# An antibody Fv meets the citrate lyase acyl carrier protein

Let's begin with a tryptophan. It sits in a helix almost at the end of our target, the citrate lyase acyl carrier protein of Lacticaseibacillus casei, and offers a binder a broad aromatic face.

Here is the target: MEIKHPATAGTLESSDIQITLSPATSGVAIQLQSSVEKQFGHQIRSVIEATLAKLGIENVAVDANDKGALDCTIKARTIAAVYRASDNKTFDWEEINAWIN

And here is our starting Fv: VH: QVQLVQSGAEVKKPGASVKVSCKGSGYKYNTYFIHWVRQAPGQRLEWIGEILLSSGLTKYNQKFKGRVTLTVDISASTAYMELSSLRSEDTAVYYCARLKGYFNPRSGIWGQGTLVTVSS VL: DVVMTQSPLSLPVTPGEPASISCRSSQSLLTSDGLTFLNWYLQKPGQSPQLLIYGASNRASGVPDRFSGSGSGTDFTLKISRVEAEDVGVYYCMQDYTIPLTFGQGTKVEIK

Computed backbone of the complex, before any changes:
Amino acid sequence: MEIKHPATAGTLESSDIQITLSPATSGVAIQLQSSVEKQFGHQIRSVIEATLAKLGIENVAVDANDKGALDCTIKARTIAAVYRASDNKTFDWEEINAWIN
Amino acid sequence: QVQLVQSGAEVKKPGASVKVSCKGSGYKYNTYFIHWVRQAPGQRLEWIGEILLSSGLTKYNQKFKGRVTLTVDISASTAYMELSSLRSEDTAVYYCARLKGYFNPRSGIWGQGTLVTVSS
Amino acid sequence: DVVMTQSPLSLPVTPGEPASISCRSSQSLLTSDGLTFLNWYLQKPGQSPQLLIYGASNRASGVPDRFSGSGSGTDFTLKISRVEAEDVGVYYCMQDYTIPLTFGQGTKVEIK
């Protein structure tokens, strides 16, 4: 599964995170804006990275804009963005999300 | 070429702790899990836990909860497994591995194993 | 925990003959998308485990054509079409559907 084009999941609403993925060649690069970045920036990055690692995504640019999302929301938006960016419409991303846990 | 190199064999007494290192090389990036698996003599392989090398995020087999701690030194690309309150049944070869998963096509590398002997 | 059960536990073979190993999981390893989280490993004497098959039926890089995997859901089979002397060791199935990752008891393949 590879990132083929830019794609976005999530919103800028309270308790959500907007994740935009773009193709990259130099590993996983995350740019994070978060209303709680000082306290939880490491955890937010770690959840995104763990989710990408479980999905086998080795190269991606991530633009994440967090408005206080829970870890489960961060996982779900990351998975959805990967599906959209890889044109993988046949995966049941809800079932994949349960497996990744 | 990618490798996982583990620290050497250990002999410990019951009640002691052991810390095994696992150094990765040949990987350009560190966004991957290191898994820990052990094998007691004549027994099946047993999964201990996993740690994300880039951040230290962990998941543990509940069987080992409270006795095992996984850590990373991110700059050295090295993972560590510490097992405390050792018992004779903890005698095993301990492996680190980057396991091949359905979504992880570049995995499948195991360290050489570290024999830990716990004897009274 | 998902229990993985292998059969047989000991398998003496003559070189050149086929071998077949069964693995059964206590729950389905199949997703609705048709992904199967069952893997086969070989541990040769004195060595670390090595991956043979992932996703029930996909050969890992460098694994000879004589190894094949099949099955879905809870029942899985590893076949060796013609056993060679280098194939001796213990074969394990492993599920990576859910944590804890769990292995079968192992099947010891040896030359008789």

Numbering is sequential along each chain. Binder residues carry VH or VL; the others are the target's.

That tryptophan is Trp99, and VL Phe37 and VL Tyr97 lean against it. VH covers the helix bearing Ser46, Glu49 and Lys54, and reaches Glu58 in the loop beyond. Every structure and outcome here is computed, and nothing is measured.

## Round 1

Grafting valine in place of VH Thr31 onto the starting design improves its predicted grip. Both side chains rest on Val28 and Glu49 from CDR-H1. Valine trades a hydroxyl for a methyl at similar size, which probably suits the greasy Val28. This becomes the running best.

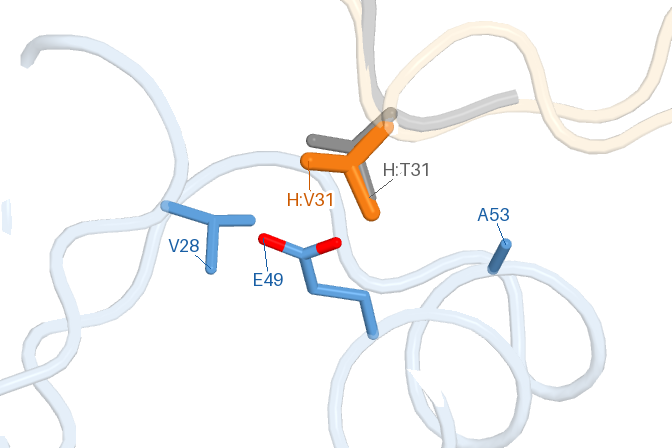
Valine (orange) in place of VH Thr31 (gray), with target Val28, Glu49 and Ala53 (blue). Each close-up shows one of several predicted models, with close polar atoms joined by dashes; the text counts only contacts that most of the models share.

## Round 2

With threonine in place of VH Ser54 and phenylalanine in place of VL Tyr97, predicted binding suffers badly. Beforehand, the serine hydrogen-bonds to Glu49, and the tyrosine holds Trp99 through packing and a backbone hydrogen bond. Afterward there is no reliable pose, so this round cannot apportion the blame.

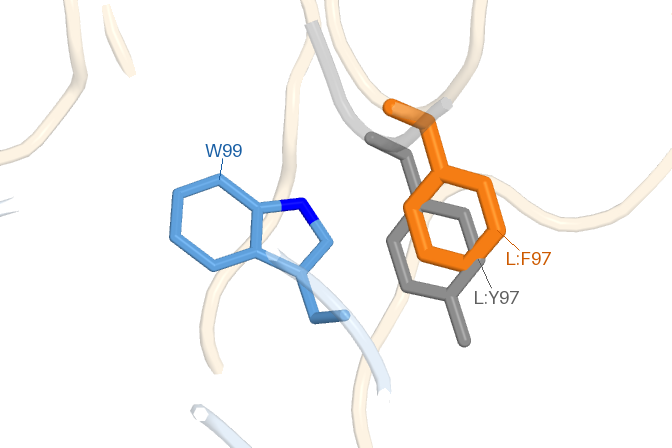
Phenylalanine in place of VL Tyr97, with target Trp99.

## Round 3

The variant with lysine in place of VH Tyr102 and leucine in place of VL Ile99 is predicted to outperform the running best. In CDR-H3, the tyrosine lies against Phe91, whereas lysine meets Leu55 and Trp99, presumably using its hydrocarbon stem. In CDR-L3, leucine reaches Asn101, where isoleucine has no steady partner. Other contacts with Phe91 and Asp92 drop away. Neither edit can claim the gain alone, and we carry both forward.

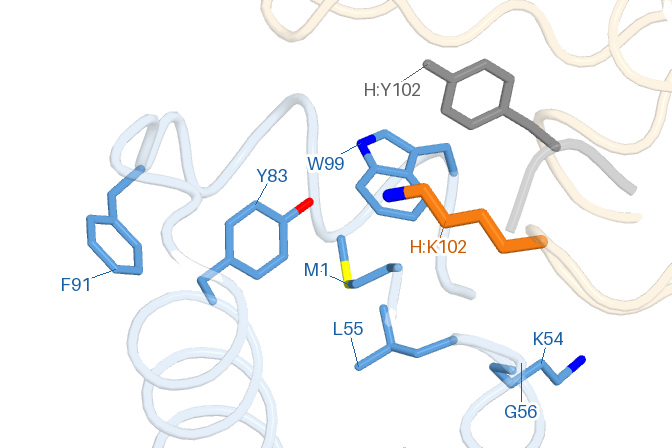
Lysine in place of VH Tyr102, with target residues including Leu55, Phe91 and Trp99.

## Round 4

Putting tyrosine in place of VH Phe33 and aspartate in place of VL Thr31 greatly loosens the modelled grip. The phenylalanine covers Ala50, Ala53 and Lys54, and the threonine touches Glu95. The variant cannot be placed with confidence. A buried hydroxyl could be responsible, as could an acid facing an acid.

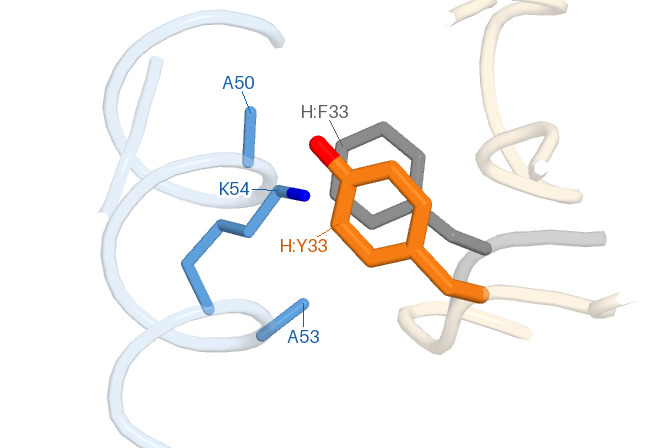
Tyrosine in place of VH Phe33, with target Ala50, Ala53 and Lys54.

## Round 5

With tyrosine in place of VH Lys102 and serine in place of VL Thr98, computed binding is essentially unaffected. The tyrosine gives up lysine's contacts with Leu55 and Trp99, while serine, like threonine, only grazes the target. Elsewhere, polar contacts come and go. So the lysine may not explain round 3 by itself. We keep the running best.

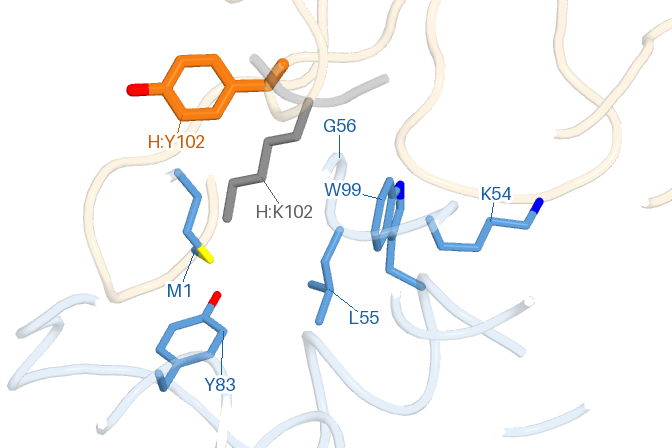
Tyrosine in place of VH Lys102, with target residues including Leu55 and Trp99.

## Round 6

The variant with aspartate in place of VH Glu50 and isoleucine in place of VL Tyr97 is predicted to perform far worse than the running best. The original residues supply a salt bridge to Lys54 and packing on Trp99; the new ones yield no trustworthy pose. Perhaps the shorter acid cannot reach, or the ring is missed.

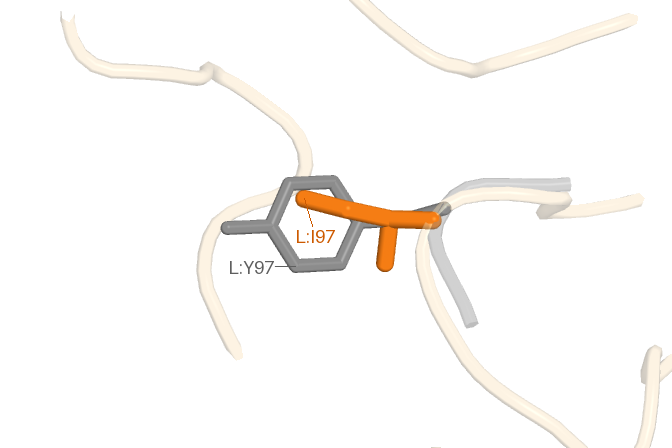
Isoleucine in place of VL Tyr97, old binder overlaid on the new pose, with no target residue near enough to draw.

## Round 7

Grafting on tyrosine in place of VH Lys102 and aspartate in place of VH Asn104 sharply weakens the predicted grip. The pose becomes uncertain. The asparagine hydrogen-bonds to Glu58, which aspartate could repel. Since round 5 tolerates the same tyrosine, suspicion falls on the acid.

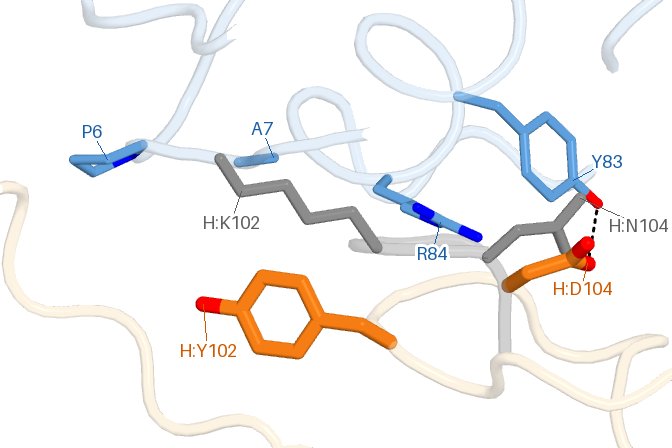
Tyrosine in place of VH Lys102 and aspartate in place of VH Asn104, old binder overlaid on the new pose, with target Pro6, Ala7, Tyr83 and Arg84.

## Round 8

With tryptophan in place of VH Phe33 and asparagine in place of VH Ser54, expected binding suffers severely. Both original residues face the target helix, the ring over Ala50, Ala53 and Lys54, the serine at Glu49. No convincing pose survives. Either larger side chain might crowd that helix.

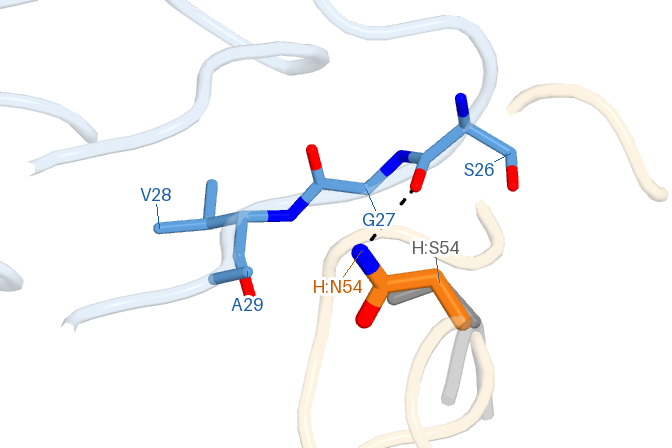
Asparagine in place of VH Ser54, old binder overlaid on the new pose, with target Ser26 through Ala29.

## Round 9

The variant with isoleucine in place of VH Val31 and serine in place of VL Thr98 is predicted to do worse than the running best. Isoleucine keeps Val28 and Glu49, and the serine stays peripheral, but VH Ser55 stops packing against Ser46. With the serine edit tolerated in round 5, isoleucine's extra carbon is the likelier problem.

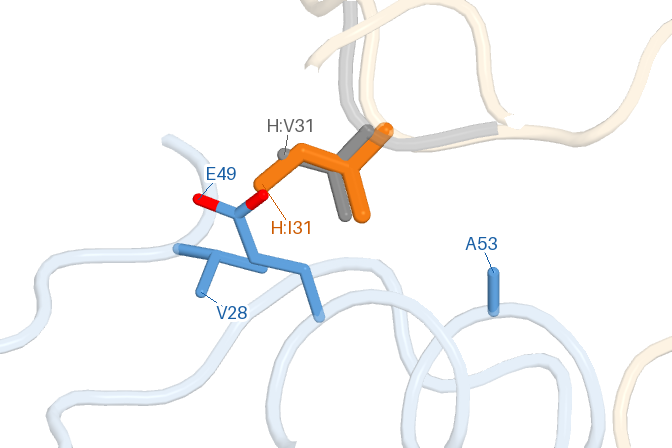
Isoleucine in place of VH Val31, with target Val28, Glu49 and Ala53.

## Round 10

Putting aspartate in place of VH Ser55 drastically loosens the computed grip. This CDR-H2 serine nestles against Ser46 and hydrogen-bonds to it, and changing it alone leaves no dependable pose. The spot probably has little room for added bulk or charge.

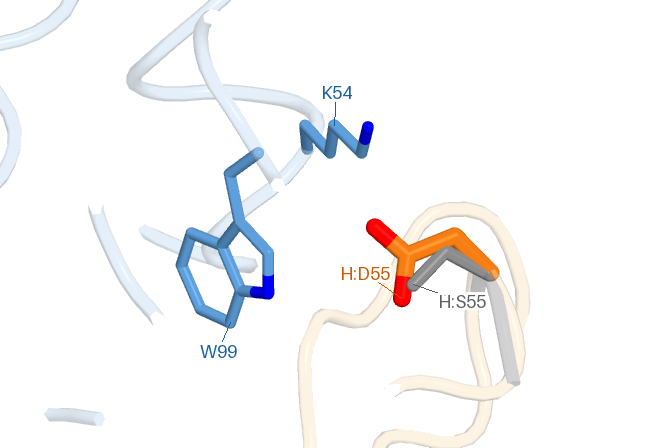
Aspartate in place of VH Ser55, old binder overlaid on the new pose, with target Lys54 and Trp99.

## Round 11

With isoleucine in place of VL Asp33, predicted binding suffers. Locally it looks attractive: aspartate only brushes Tyr83 and Thr90, while isoleucine settles against Tyr83, Phe91 and Ile96. But look across at VH. There, VH Lys102 leaves Trp99 and nears the like-charged Lys54, VH Ser55 loses its packing, and VH Lys100 takes over VH Arg98's bridge to Glu58. These shifts seem to outweigh the local gain.

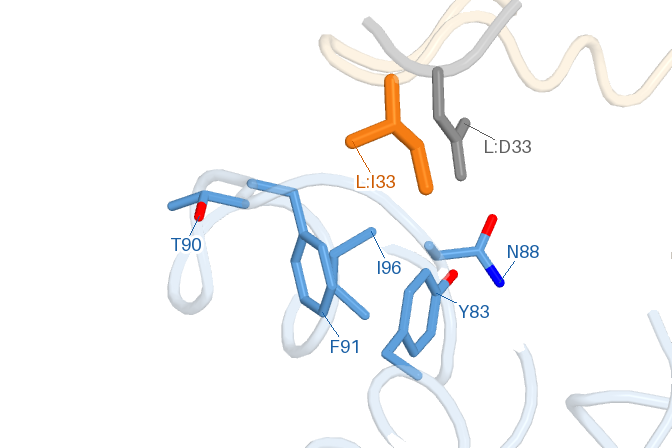
Isoleucine in place of VL Asp33, with target residues including Tyr83, Phe91 and Ile96.

## Round 12

The variant with lysine in place of VH Ser54 is predicted to fall far below the running best. A hydrogen bond to Glu49 becomes a salt bridge, yet VH Phe33, VH Leu52 and VH Ser55 each lose packing along the helix. The long side chain may be prying the surfaces apart.

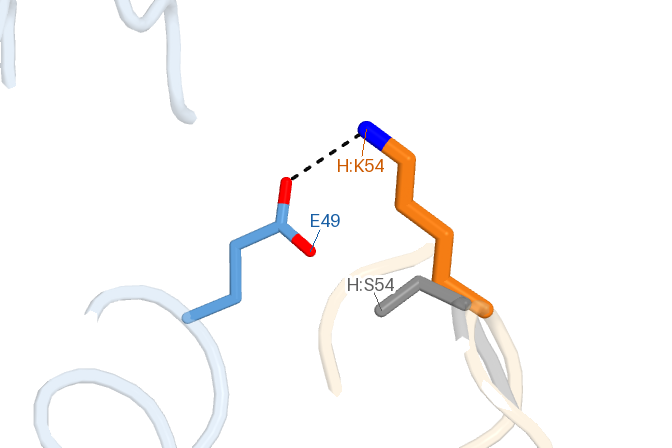
Lysine in place of VH Ser54, with target Glu49.

## Round 13

Grafting on leucine in place of VL Ser32 leaves the modelled grip about the same. In CDR-L1, the backbone hydrogen bond to Glu95 persists, while the side chain's hydrogen bond gives way to packing. It looks like an even trade, and the serine stays.

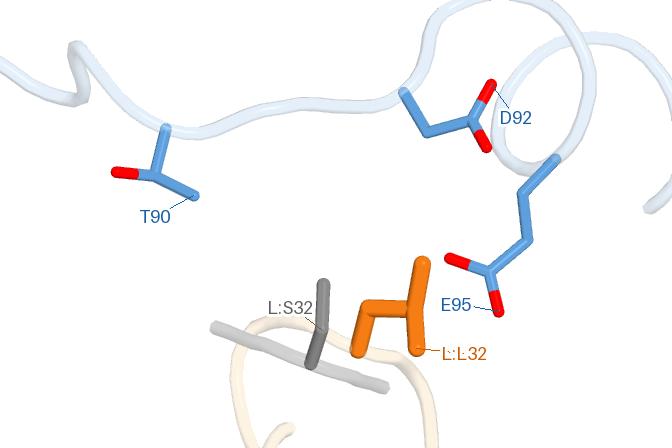
Leucine in place of VL Ser32, with target Thr90, Asp92 and Glu95.

## Round 14

With threonine in place of VL Asp96 and glutamate in place of VL Thr98, predicted binding suffers heavily. No credible pose emerges. Neither CDR-L3 residue has a firm hold on the target in the running best, so the contacts don't explain this one.

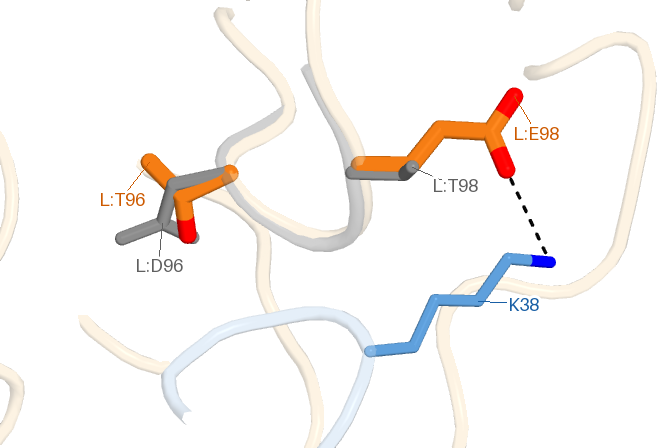
Threonine in place of VL Asp96 and glutamate in place of VL Thr98, old binder overlaid on the new pose, with target Lys38.

## Round 15

The variant with histidine in place of VH Ser55 and leucine in place of VL Tyr97 is expected to perform far worse than the running best. The old residues meet Ser46 and Trp99 respectively; the new arrangement is too uncertain to read. Crowding at Ser46 would fit round 10, though the leucine may contribute.

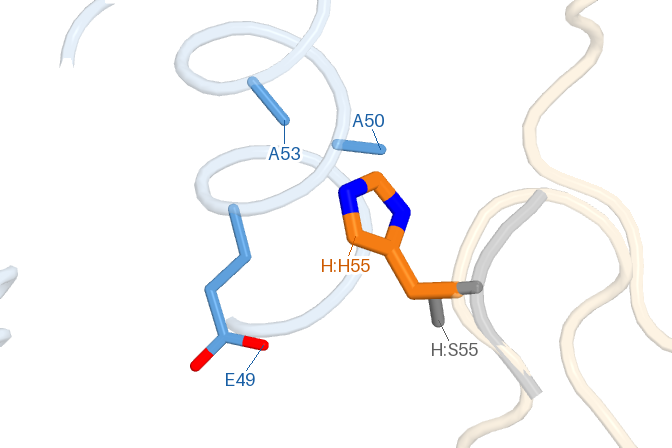
Histidine in place of VH Ser55, old binder overlaid on the new pose, with target Glu49, Ala50 and Ala53.

## Round 16

Putting asparagine in place of VH Leu57 and tryptophan in place of VL Phe37 loosens the predicted grip. Asparagine turns a glancing contact with Ser46 into a hydrogen bond, and the bigger ring still meets Trp99. However, VH Ser55 loses its packing on Ser46, and VL Ser32 its side-chain bond to Glu95. Either edit may be displacing its neighbours.

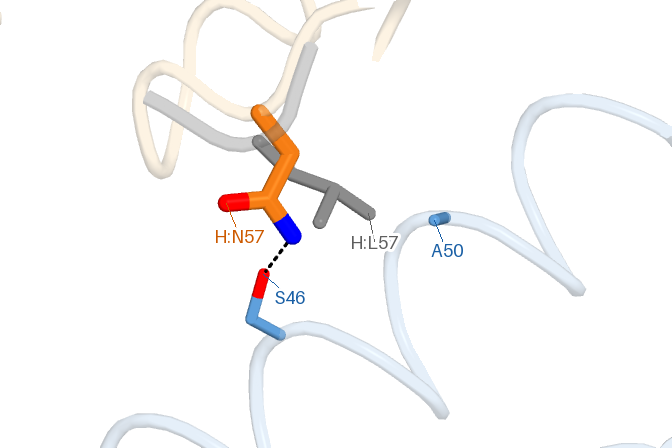
Asparagine in place of VH Leu57, with target Ser46 and Ala50.

## Round 17

With methionine in place of VH Phe103 and methionine in place of VL Thr31, predicted binding improves. The phenylalanine touches only Met1. Its replacement lies against Met1, Leu55, Val82 and Tyr83, and makes backbone-to-backbone hydrogen bonds with Met1 and Leu55. A flexible chain may enter where a rigid ring cannot.

The VL methionine keeps Glu95 and adds Trp99, while the backbones of VL Asp96 and VL Tyr97 regain hydrogen bonds to Trp99. We cannot divide the credit, and both edits join the running best.

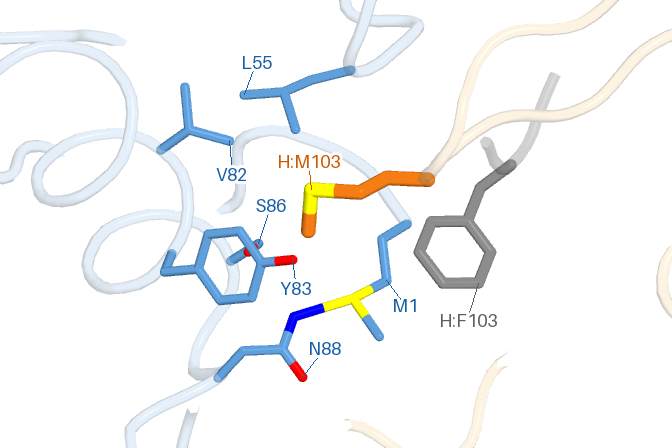
Methionine in place of VH Phe103, old binder overlaid on the new pose, with target residues including Met1, Leu55, Val82 and Tyr83.

## Round 18

The variant with leucine in place of VH Ser55 and tyrosine in place of VH Lys102 is predicted to do far worse than the running best. Beforehand, the serine holds Ser46, while the lysine touches Leu55, Ile96 and Trp99 and pairs backbones with Lys54. Afterward the pose is unresolved. Losing the serine fits earlier setbacks, but the lysine may matter more by now.

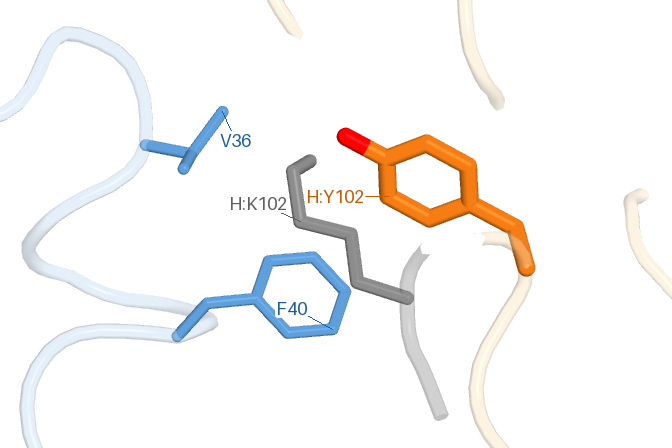
Tyrosine in place of VH Lys102, old binder overlaid on the new pose, with target Val36 and Phe40.

## Round 19

Grafting on phenylalanine in place of VL Tyr97 leaves the computed grip roughly unchanged. The hydrogen bond to Trp99 comes from the backbone and survives, so the hydroxyl seems dispensable. That points to the VH Ser54 edit as the trouble in round 2, although the background differs. The running best stands.

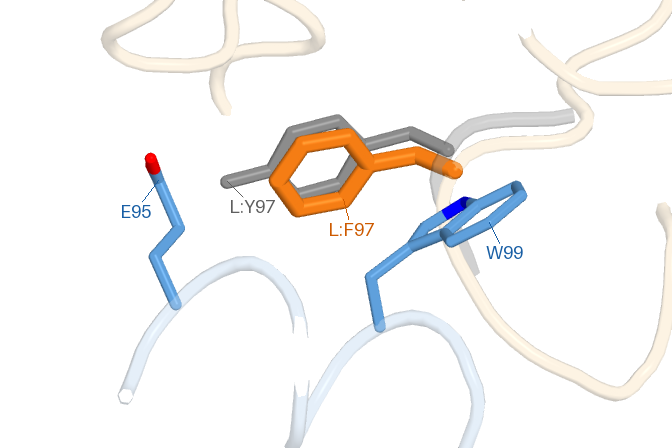
Phenylalanine in place of VL Tyr97, with target Glu95 and Trp99.

## What this target wants

The overall best is the round 17 design, which also carries the edits of rounds 1 and 3. Its interface is confidently modelled, and its predicted binding is far better than the start's.

Here is its sequence: VH: QVQLVQSGAEVKKPGASVKVSCKGSGYKYNVYFIHWVRQAPGQRLEWIGEILLSSGLTKYNQKFKGRVTLTVDISASTAYMELSSLRSEDTAVYYCARLKGKMNPRSGIWGQGTLVTVSS VL: DVVMTQSPLSLPVTPGEPASISCRSSQSLLMSDGLTFLNWYLQKPGQSPQLLIYGASNRASGVPDRFSGSGSGTDFTLKISRVEAEDVGVYYCMQDYTLPLTFGQGTKVEIK

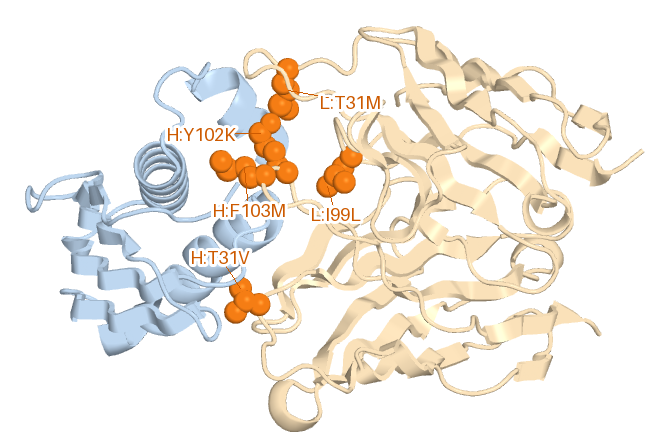
The final complex, target pale blue and binder pale orange, with side chains that differ from the start as orange spheres.

So, back to Trp99. The predictions favor surrounding it with nonpolar surface, from VL Met31, VL Phe37 and probably the stem of VH Lys102, plus backbone hydrogen bonds from VL Asp96 and VL Tyr97. Phenylalanine serves equally at that last position. For the patch of Met1, Leu55, Val82 and Tyr83, the favored design offers a flexible hydrophobe, VH Met103, though that edit is never tested alone.

Along the helix from Ser46 to Lys54, the predictions favor a close fit: compact, nonpolar VH Val31, packing from VH Phe33 and VH Leu52, and small hydrogen-bonding side chains at VH Ser54 and VH Ser55. Charges are paired, VH Glu50 with Lys54, and VH Arg98 and VH Arg106 with Glu58.

Above all, they argue against larger or charged replacements for those serines, since every such variant fares far worse. They also discourage buying a new salt bridge or hydrophobic contact at the cost of packing along that helix.